# Side-chain swaps in an antibody Fv against a bacterial single-stranded DNA-binding protein

Target, a bacterial single-stranded DNA-binding protein: MYGEATFSIIGNVGQIRQAGSTLKVSLCANYSRKDNRGNWADDPHWNTVTVFHEPTQKFIREYVRKGDMVRVTGVMREGRYDKDGETVFTHDLISLRFSRLGPKREDSEAEPQPPAPAGDDLDDKIPF

Starting antibody Fv: VH: EVQLLESGGGLVQPGGSLRLSCAVSGITLSKYSMNWVRQAPGKGLEWIGIIYSIGYTFYATWAKGRFTISRDNSKNTVYLQMNSLRAEDTAVYYCARDDAVGGPHSTIDLWGQGTLVTVSS VL: DIQMTQSPSSVSASVGDRVTITCQSSPSIDPLLLSWYQQKPGKAPKLLIYEASNLFSGVPSRFSGSGSGTDFTLTISSLQPEDFATYYCGGEDDDTFTGTFGGGTKVEIK

Predicted complex (target, then binder):
């Protein structure tokens, strides 16, 4: 009997960065909630996905930019690494499907560059 | 030229086991996902499962527990292990490459010729 | 698992006819995950249409695909002798990473 641990995210792209042989892509799923005063406030849910698949990495580098809406599905697993003799555990979200939503993007007039993070400090929070 | 070649089919008795092989040439298997699909005589296509390039596997509900997909990237080969075989498992078994043909989504773009498995006493 | 229902199960047609084959999914699927395949007797299937409407390389332009949600269509605008075959839709569920095929539509000479 095999188990399954999967995820699905629809969100806007934040940072795209190379991590070894993979791409790490931060995604913001925008939610709303009422605060203690009854006002509606943004409730952004940030998560980082890891892309191993080389053709998908090429597509992301060429056609995906900060702010684009994407759908990403895949599998979840616990990761870990050592930092100064201490084990740090992470929750890895490994992309198996990656889709850019919305109209097809035309080639840019200049060479594309990955978008800068918009106040996202993901690298400071989650070492990979 | 990319080729997928299934082998290992043949006659097997009910309750038996059989391992099919899919030898891949012309590409580096470790970069691709691979599917197994079967077709009973005179019937339609039936998806069995997929193994992703990084090794995760997913199966049709009917196949879970009896069929196992594996890969050996050093031999450029994918396998289908079939256990507890029944007469209704008689079919031609295809391996099929999943590849990105026009975008980030992958689709079965290449099929092998198939290998026949007959389950009969 | 997604259910794919093809209709008709068979169609009898003449060279030059327009042939339309439908595929209905339950539940709905993203068109990006819907493909069409052609299979001739004794041969492996071949990809015709990917992402519901895009022609695969080398496929003649008389083949076209359309649809979204639950309803998808393969059309052959002017049937040729080499088009007598069985046609399958194939779909994927990207939440469970499972695939499925429709039951097939056999296109026969009248």

Numbering runs sequentially along each chain. Antibody residues are marked VH or VL, and unmarked residues belong to the target. Every structure and binding effect here came from computation, and none was measured.

The site lay mostly on target strands, where nonpolar Val75 and Leu96 accompanied the basic Arg71 and Arg97. Helical residues, including Glu54, Pro55 and Phe59, and the loop residues Glu4, Phe52 and His53 extended it.

In the starting model, VH CDR-H2 covered Phe52, Val75 and Leu96, while CDR-H3 reached Phe59 and the stretch from Arg97 to Ser99. VL CDR-L3 laid a phenylalanine across the strands and paired its acidic residues with Arg71 and Arg97. VH Lys31 and VH Lys64 formed salt bridges with Glu54 and Glu4, respectively.

## 1. VH p.Ser53Ala and VH p.Ala100Leu

With VH p.Ser53Ala in CDR-H2 and VH p.Ala100Leu in CDR-H3, computed binding went up. VH residue 53 only grazed His53, whether serine or alanine. VH Ala100 had brushed Pro55, but the leucine found no lasting partner. Elsewhere, the bridge from VH Lys31 to Glu54 and the contact of VH Pro104 with Phe98 disappeared. These contacts did not explain the gain, and neither swap could be credited alone. Both were carried forward in the running best.

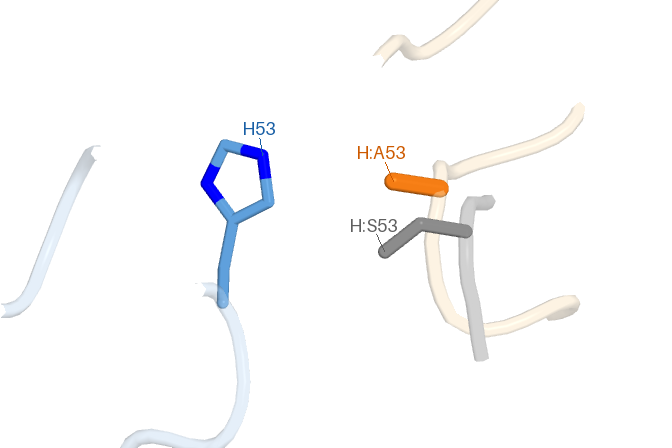
VH p.Ser53Ala beside His53, with the old side chain in gray, the new one in orange and target residues in blue. Dashes in these pictures mark polar contacts in a single prediction; the text counts only contacts that most of the models share.

## 2. VH p.Tyr56Ile and VL p.Phe97Leu

Pairing VH p.Tyr56Ile with VL p.Phe97Leu made predicted binding far weaker. VH Tyr56 had rested against Val75 and Leu96, and VL Phe97 had spanned Thr6, Thr73, Gly74, Leu96 and Arg97. The candidate could not be placed reliably on the target. Losing both broad rings may have removed too much packing surface, although their shares could not be separated.

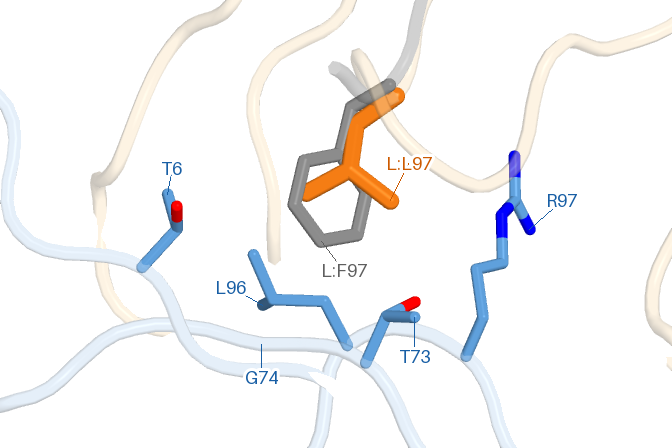
VL p.Phe97Leu with Thr6, Thr73, Gly74, Leu96 and Arg97.

## 3. VH p.Tyr52Ile

VH p.Tyr52Ile, in CDR-H2, was predicted to be very harmful. In the running best, the tyrosine lay against Leu96 and hydrogen-bonded to Arg97. Isoleucine gave no trustworthy model of the complex. It is hydrophobic but has neither ring nor hydroxyl, which suggested that nonpolar character alone was insufficient here.

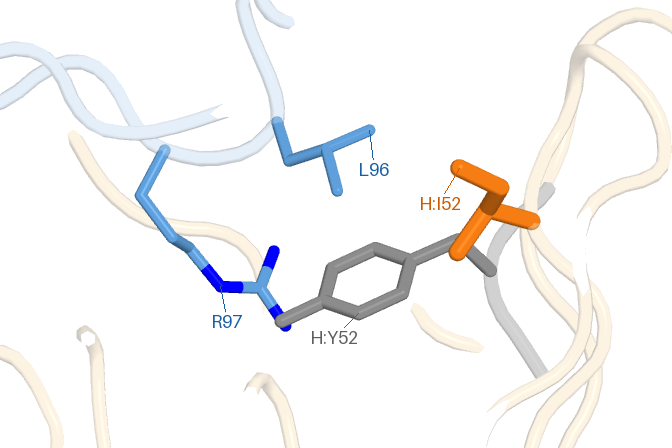
VH p.Tyr52Ile next to Leu96 and Arg97.

## 4. VH p.Tyr56Leu

Computed binding went down sharply with VH p.Tyr56Leu. The tyrosine had covered Val75 and Leu96, whereas the leucine candidate had no dependable placement. A shorter, branched side chain probably could not reproduce the ring's fit over this patch.

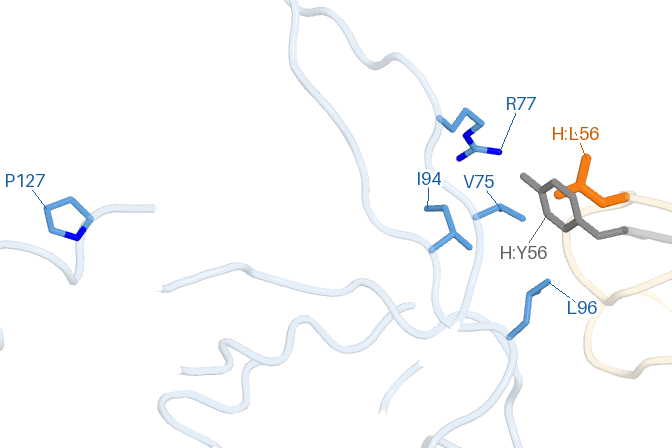
VH p.Tyr56Leu among Val75, Arg77, Ile94, Leu96 and Pro127.

## 5. VH p.Tyr56Pro and VL p.Leu32Ala

The candidate combining VH p.Tyr56Pro and VL p.Leu32Ala was inferior by the score. Proline kept the contact with Val75 but lost Leu96. VL residue 32, in CDR-L1, had no persistent target contact before or after. Reduced coverage by VH residue 56 was a plausible cause, but the pairing left that unproven.

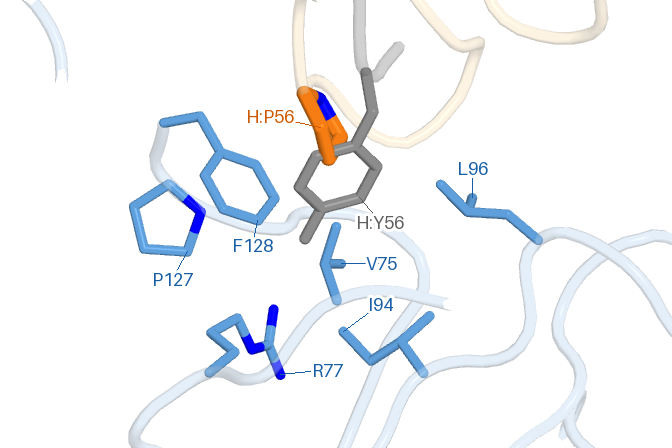
VH p.Tyr56Pro with Val75, Arg77, Ile94, Leu96, Pro127 and Phe128.

## 6. VH p.Tyr52Asn

VH p.Tyr52Asn was predicted to impair binding severely. Asparagine only skimmed Leu96 and did not retain the hydrogen bond to Arg97, presumably because its polar end sits too close to the backbone. VH Tyr56 also lost Leu96, and VH Lys64 lost its bridge to Glu4. The return of the bridge between VH Lys31 and Glu54 did not compensate.

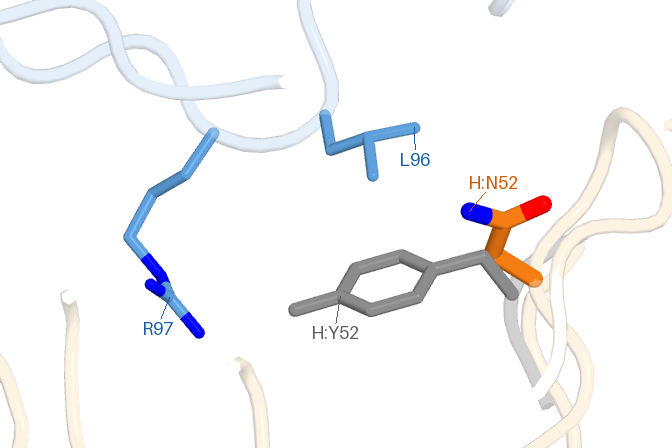
VH p.Tyr52Asn beside Leu96 and Arg97.

## 7. VH p.Gly55Phe

VH p.Gly55Phe was predicted to be harmless, leaving binding about level. Neither residue at this CDR-H2 position engaged the target consistently, so the added ring apparently had nothing to contribute. The bridge from VH Lys64 to Glu4 dropped out without an evident net cost. The running best kept its glycine.

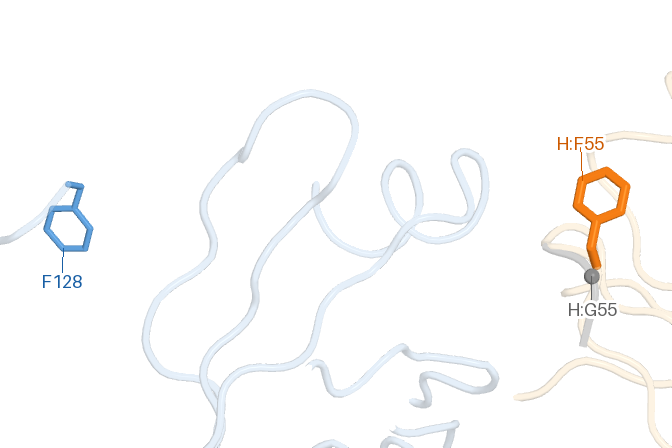
VH p.Gly55Phe with Phe128.

## 8. VH p.Tyr52Asp

Predicted binding was much weaker after VH p.Tyr52Asp. The tyrosine's contacts with Leu96 and Arg97 gave way to a complex too uncertain to interpret. Aspartate can pair with arginine, but it is short and would put charge beside nonpolar Leu96. Together with isoleucine and asparagine, it suggested a need for tyrosine's combination of ring surface and polar reach.

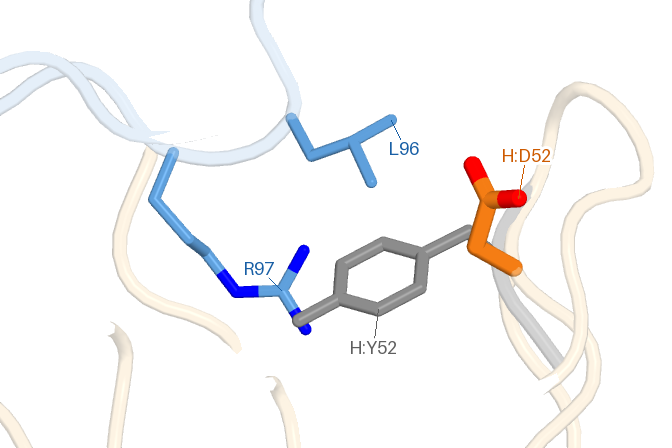
VH p.Tyr52Asp near Leu96 and Arg97.

## 9. VH p.Ile54Tyr and VH p.Tyr56Phe

Together, VH p.Ile54Tyr and VH p.Tyr56Phe sent computed binding steeply down. VH Ile54 had touched Leu96, and VH Tyr56 both Val75 and Leu96; the new candidate yielded no credible binding arrangement. Extra bulk at VH residue 54 may have crowded the patch, or the hydroxyl of VH Tyr56 may have mattered. The double swap could not distinguish these explanations.

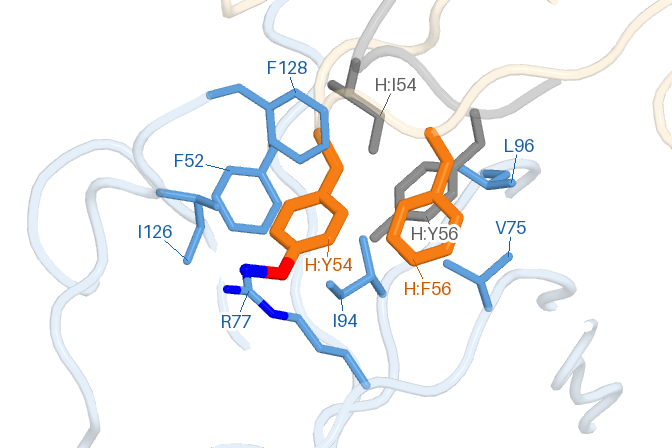
VH p.Ile54Tyr and VH p.Tyr56Phe with Phe52, Val75, Arg77, Ile94, Leu96, Ile126 and Phe128.

## 10. VH p.Tyr56Gln

VH p.Tyr56Gln was far inferior by the score. Glutamine still met Val75 but no longer Leu96, and its flexible, polar side chain was probably a poor cover for that hydrophobic surface. VH Lys31 regained packing and a salt bridge with Glu54, again without rescuing the candidate.

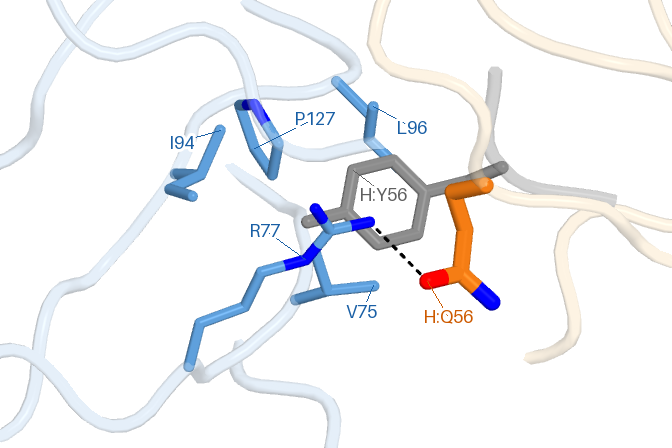
VH p.Tyr56Gln with Val75, Arg77, Ile94, Leu96 and Pro127.

## 11. VH p.Pro104Glu

VH p.Pro104Glu, in CDR-H3, was predicted to improve binding. Both proline and glutamate leaned against Phe59, so the immediate contacts did not account for the difference. One possibility was that the negative charge suited nearby Arg100. The swap joined the running best.

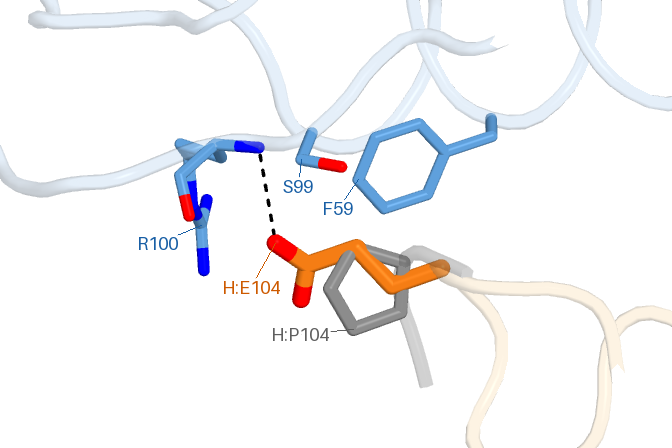
VH p.Pro104Glu beside Phe59, Ser99 and Arg100.

## 12. VH p.Tyr56Ile

Made alone on the updated running best, VH p.Tyr56Ile gave weaker predicted binding. The tyrosine in this model reached Val75, Ile94, Leu96, Pro127 and Phe128, while isoleucine retained only Val75. VH Lys31 exchanged its backbone hydrogen bond to His53 and its contact with Pro55 for a bridge to Glu54, and VH Ile54 lost His53. The smaller side chain appeared to reduce coverage and disturb neighboring contacts. The drop was milder than in candidate 2, but the backgrounds differed, so the gap could not be assigned to VL p.Phe97Leu.

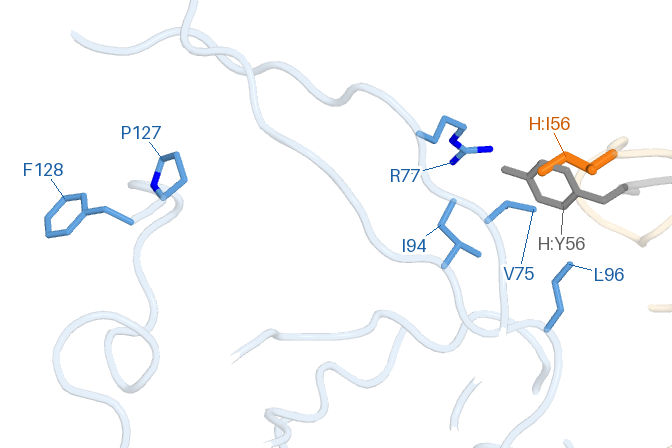
VH p.Tyr56Ile among Val75, Arg77, Ile94, Leu96, Pro127 and Phe128.

## 13. VH p.Tyr56Asn

Computed binding fell a long way with VH p.Tyr56Asn. Asparagine held Val75 and added a hydrogen bond to Arg77, but gave up Ile94, Leu96, Pro127 and Phe128. VH Ile54 gained Ile94 and lost His53, while VH Lys31 lost His53 and Pro55. The new polar bond seemed a poor trade for broad nonpolar contact.

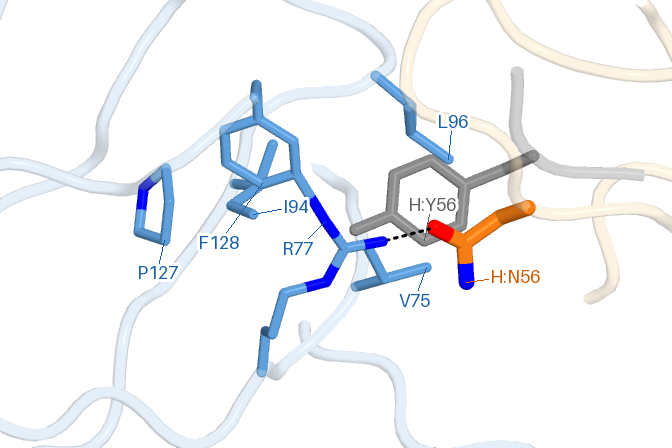
VH p.Tyr56Asn with Val75, Arg77, Ile94, Leu96, Pro127 and Phe128.

## 14. VH p.Gly103Tyr

Predicted binding was essentially unchanged by VH p.Gly103Tyr, in CDR-H3. Glycine had only brushed Phe59, whereas tyrosine settled against it. The added packing brought no clear benefit, perhaps because it was offset by losing glycine's backbone freedom. The swap was not carried forward.

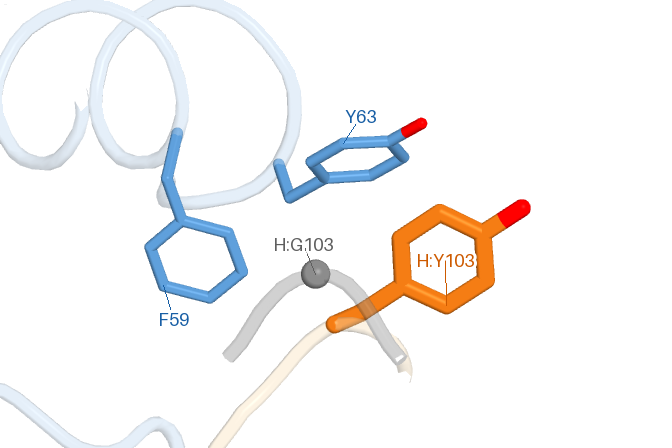
VH p.Gly103Tyr near Phe59 and Tyr63.

## 15. VL p.Thr98Arg

VL p.Thr98Arg, in CDR-L3, was predicted to be helpful. Threonine had had no regular target partner, but arginine formed a salt bridge with Glu4, and VH Phe58 also came into contact with that glutamate. The longer, positive side chain probably succeeded by reaching an acidic residue that threonine could not engage. This candidate became the running best.

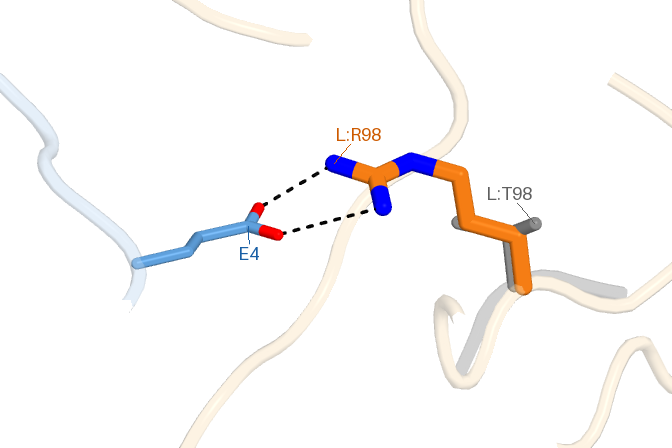
VL p.Thr98Arg beside Glu4.

## The final design

Candidate 15 was the best overall: VH: EVQLLESGGGLVQPGGSLRLSCAVSGITLSKYSMNWVRQAPGKGLEWIGIIYAIGYTFYATWAKGRFTISRDNSKNTVYLQMNSLRAEDTAVYYCARDDLVGGEHSTIDLWGQGTLVTVSS VL: DIQMTQSPSSVSASVGDRVTITCQSSPSIDPLLLSWYQQKPGKAPKLLIYEASNLFSGVPSRFSGSGSGTDFTLTISSLQPEDFATYYCGGEDDDTFRGTFGGGTKVEIK

It carried VH p.Ser53Ala, VH p.Ala100Leu, VH p.Pro104Glu and VL p.Thr98Arg, and its predicted binding was far stronger than that of the starting Fv. Its interface was modelled with confidence. In this model, VH Leu100 rested against Pro55, while VH Glu104 formed a salt bridge with Arg100 and a hydrogen bond to its backbone. Neither residue had shown those contacts when first introduced.

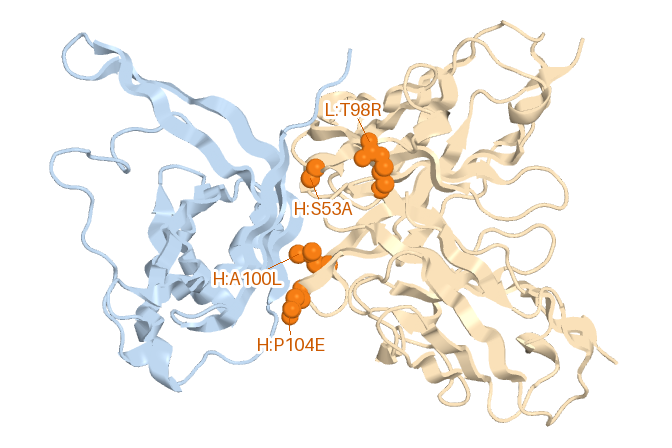
The final complex, with the target in pale blue, the Fv in pale orange and side chains that differ from the start as orange spheres.

## What the predictions favored at this site

The predictions favored tyrosine coverage of the strands around Leu96. VH Tyr52 combined packing there with a hydrogen bond to Arg97, and VH Tyr56 spanned Val75, Ile94 and Leu96. VH Ile54, VH Phe58 and VL Phe97 completed this nonpolar core, although none was tested alone.

Around the core, the models favored complementary charge: an acid at VH residue 104 near Arg100, and a long basic side chain at VL residue 98 for Glu4. VL Glu92, VL Asp94 and VL Asp95 supplied the acids facing Arg71 and Arg97, and VH His105 hydrogen-bonded to Ser99, but these positions were never varied.

The predictions argued against smaller aliphatic or polar replacements for either tyrosine, even when a new hydrogen bond or salt bridge appeared. Extra rings at VH positions 55 and 103 offered no clear computed gain. The favored approach was to preserve the aromatic core and match the charges at its edges.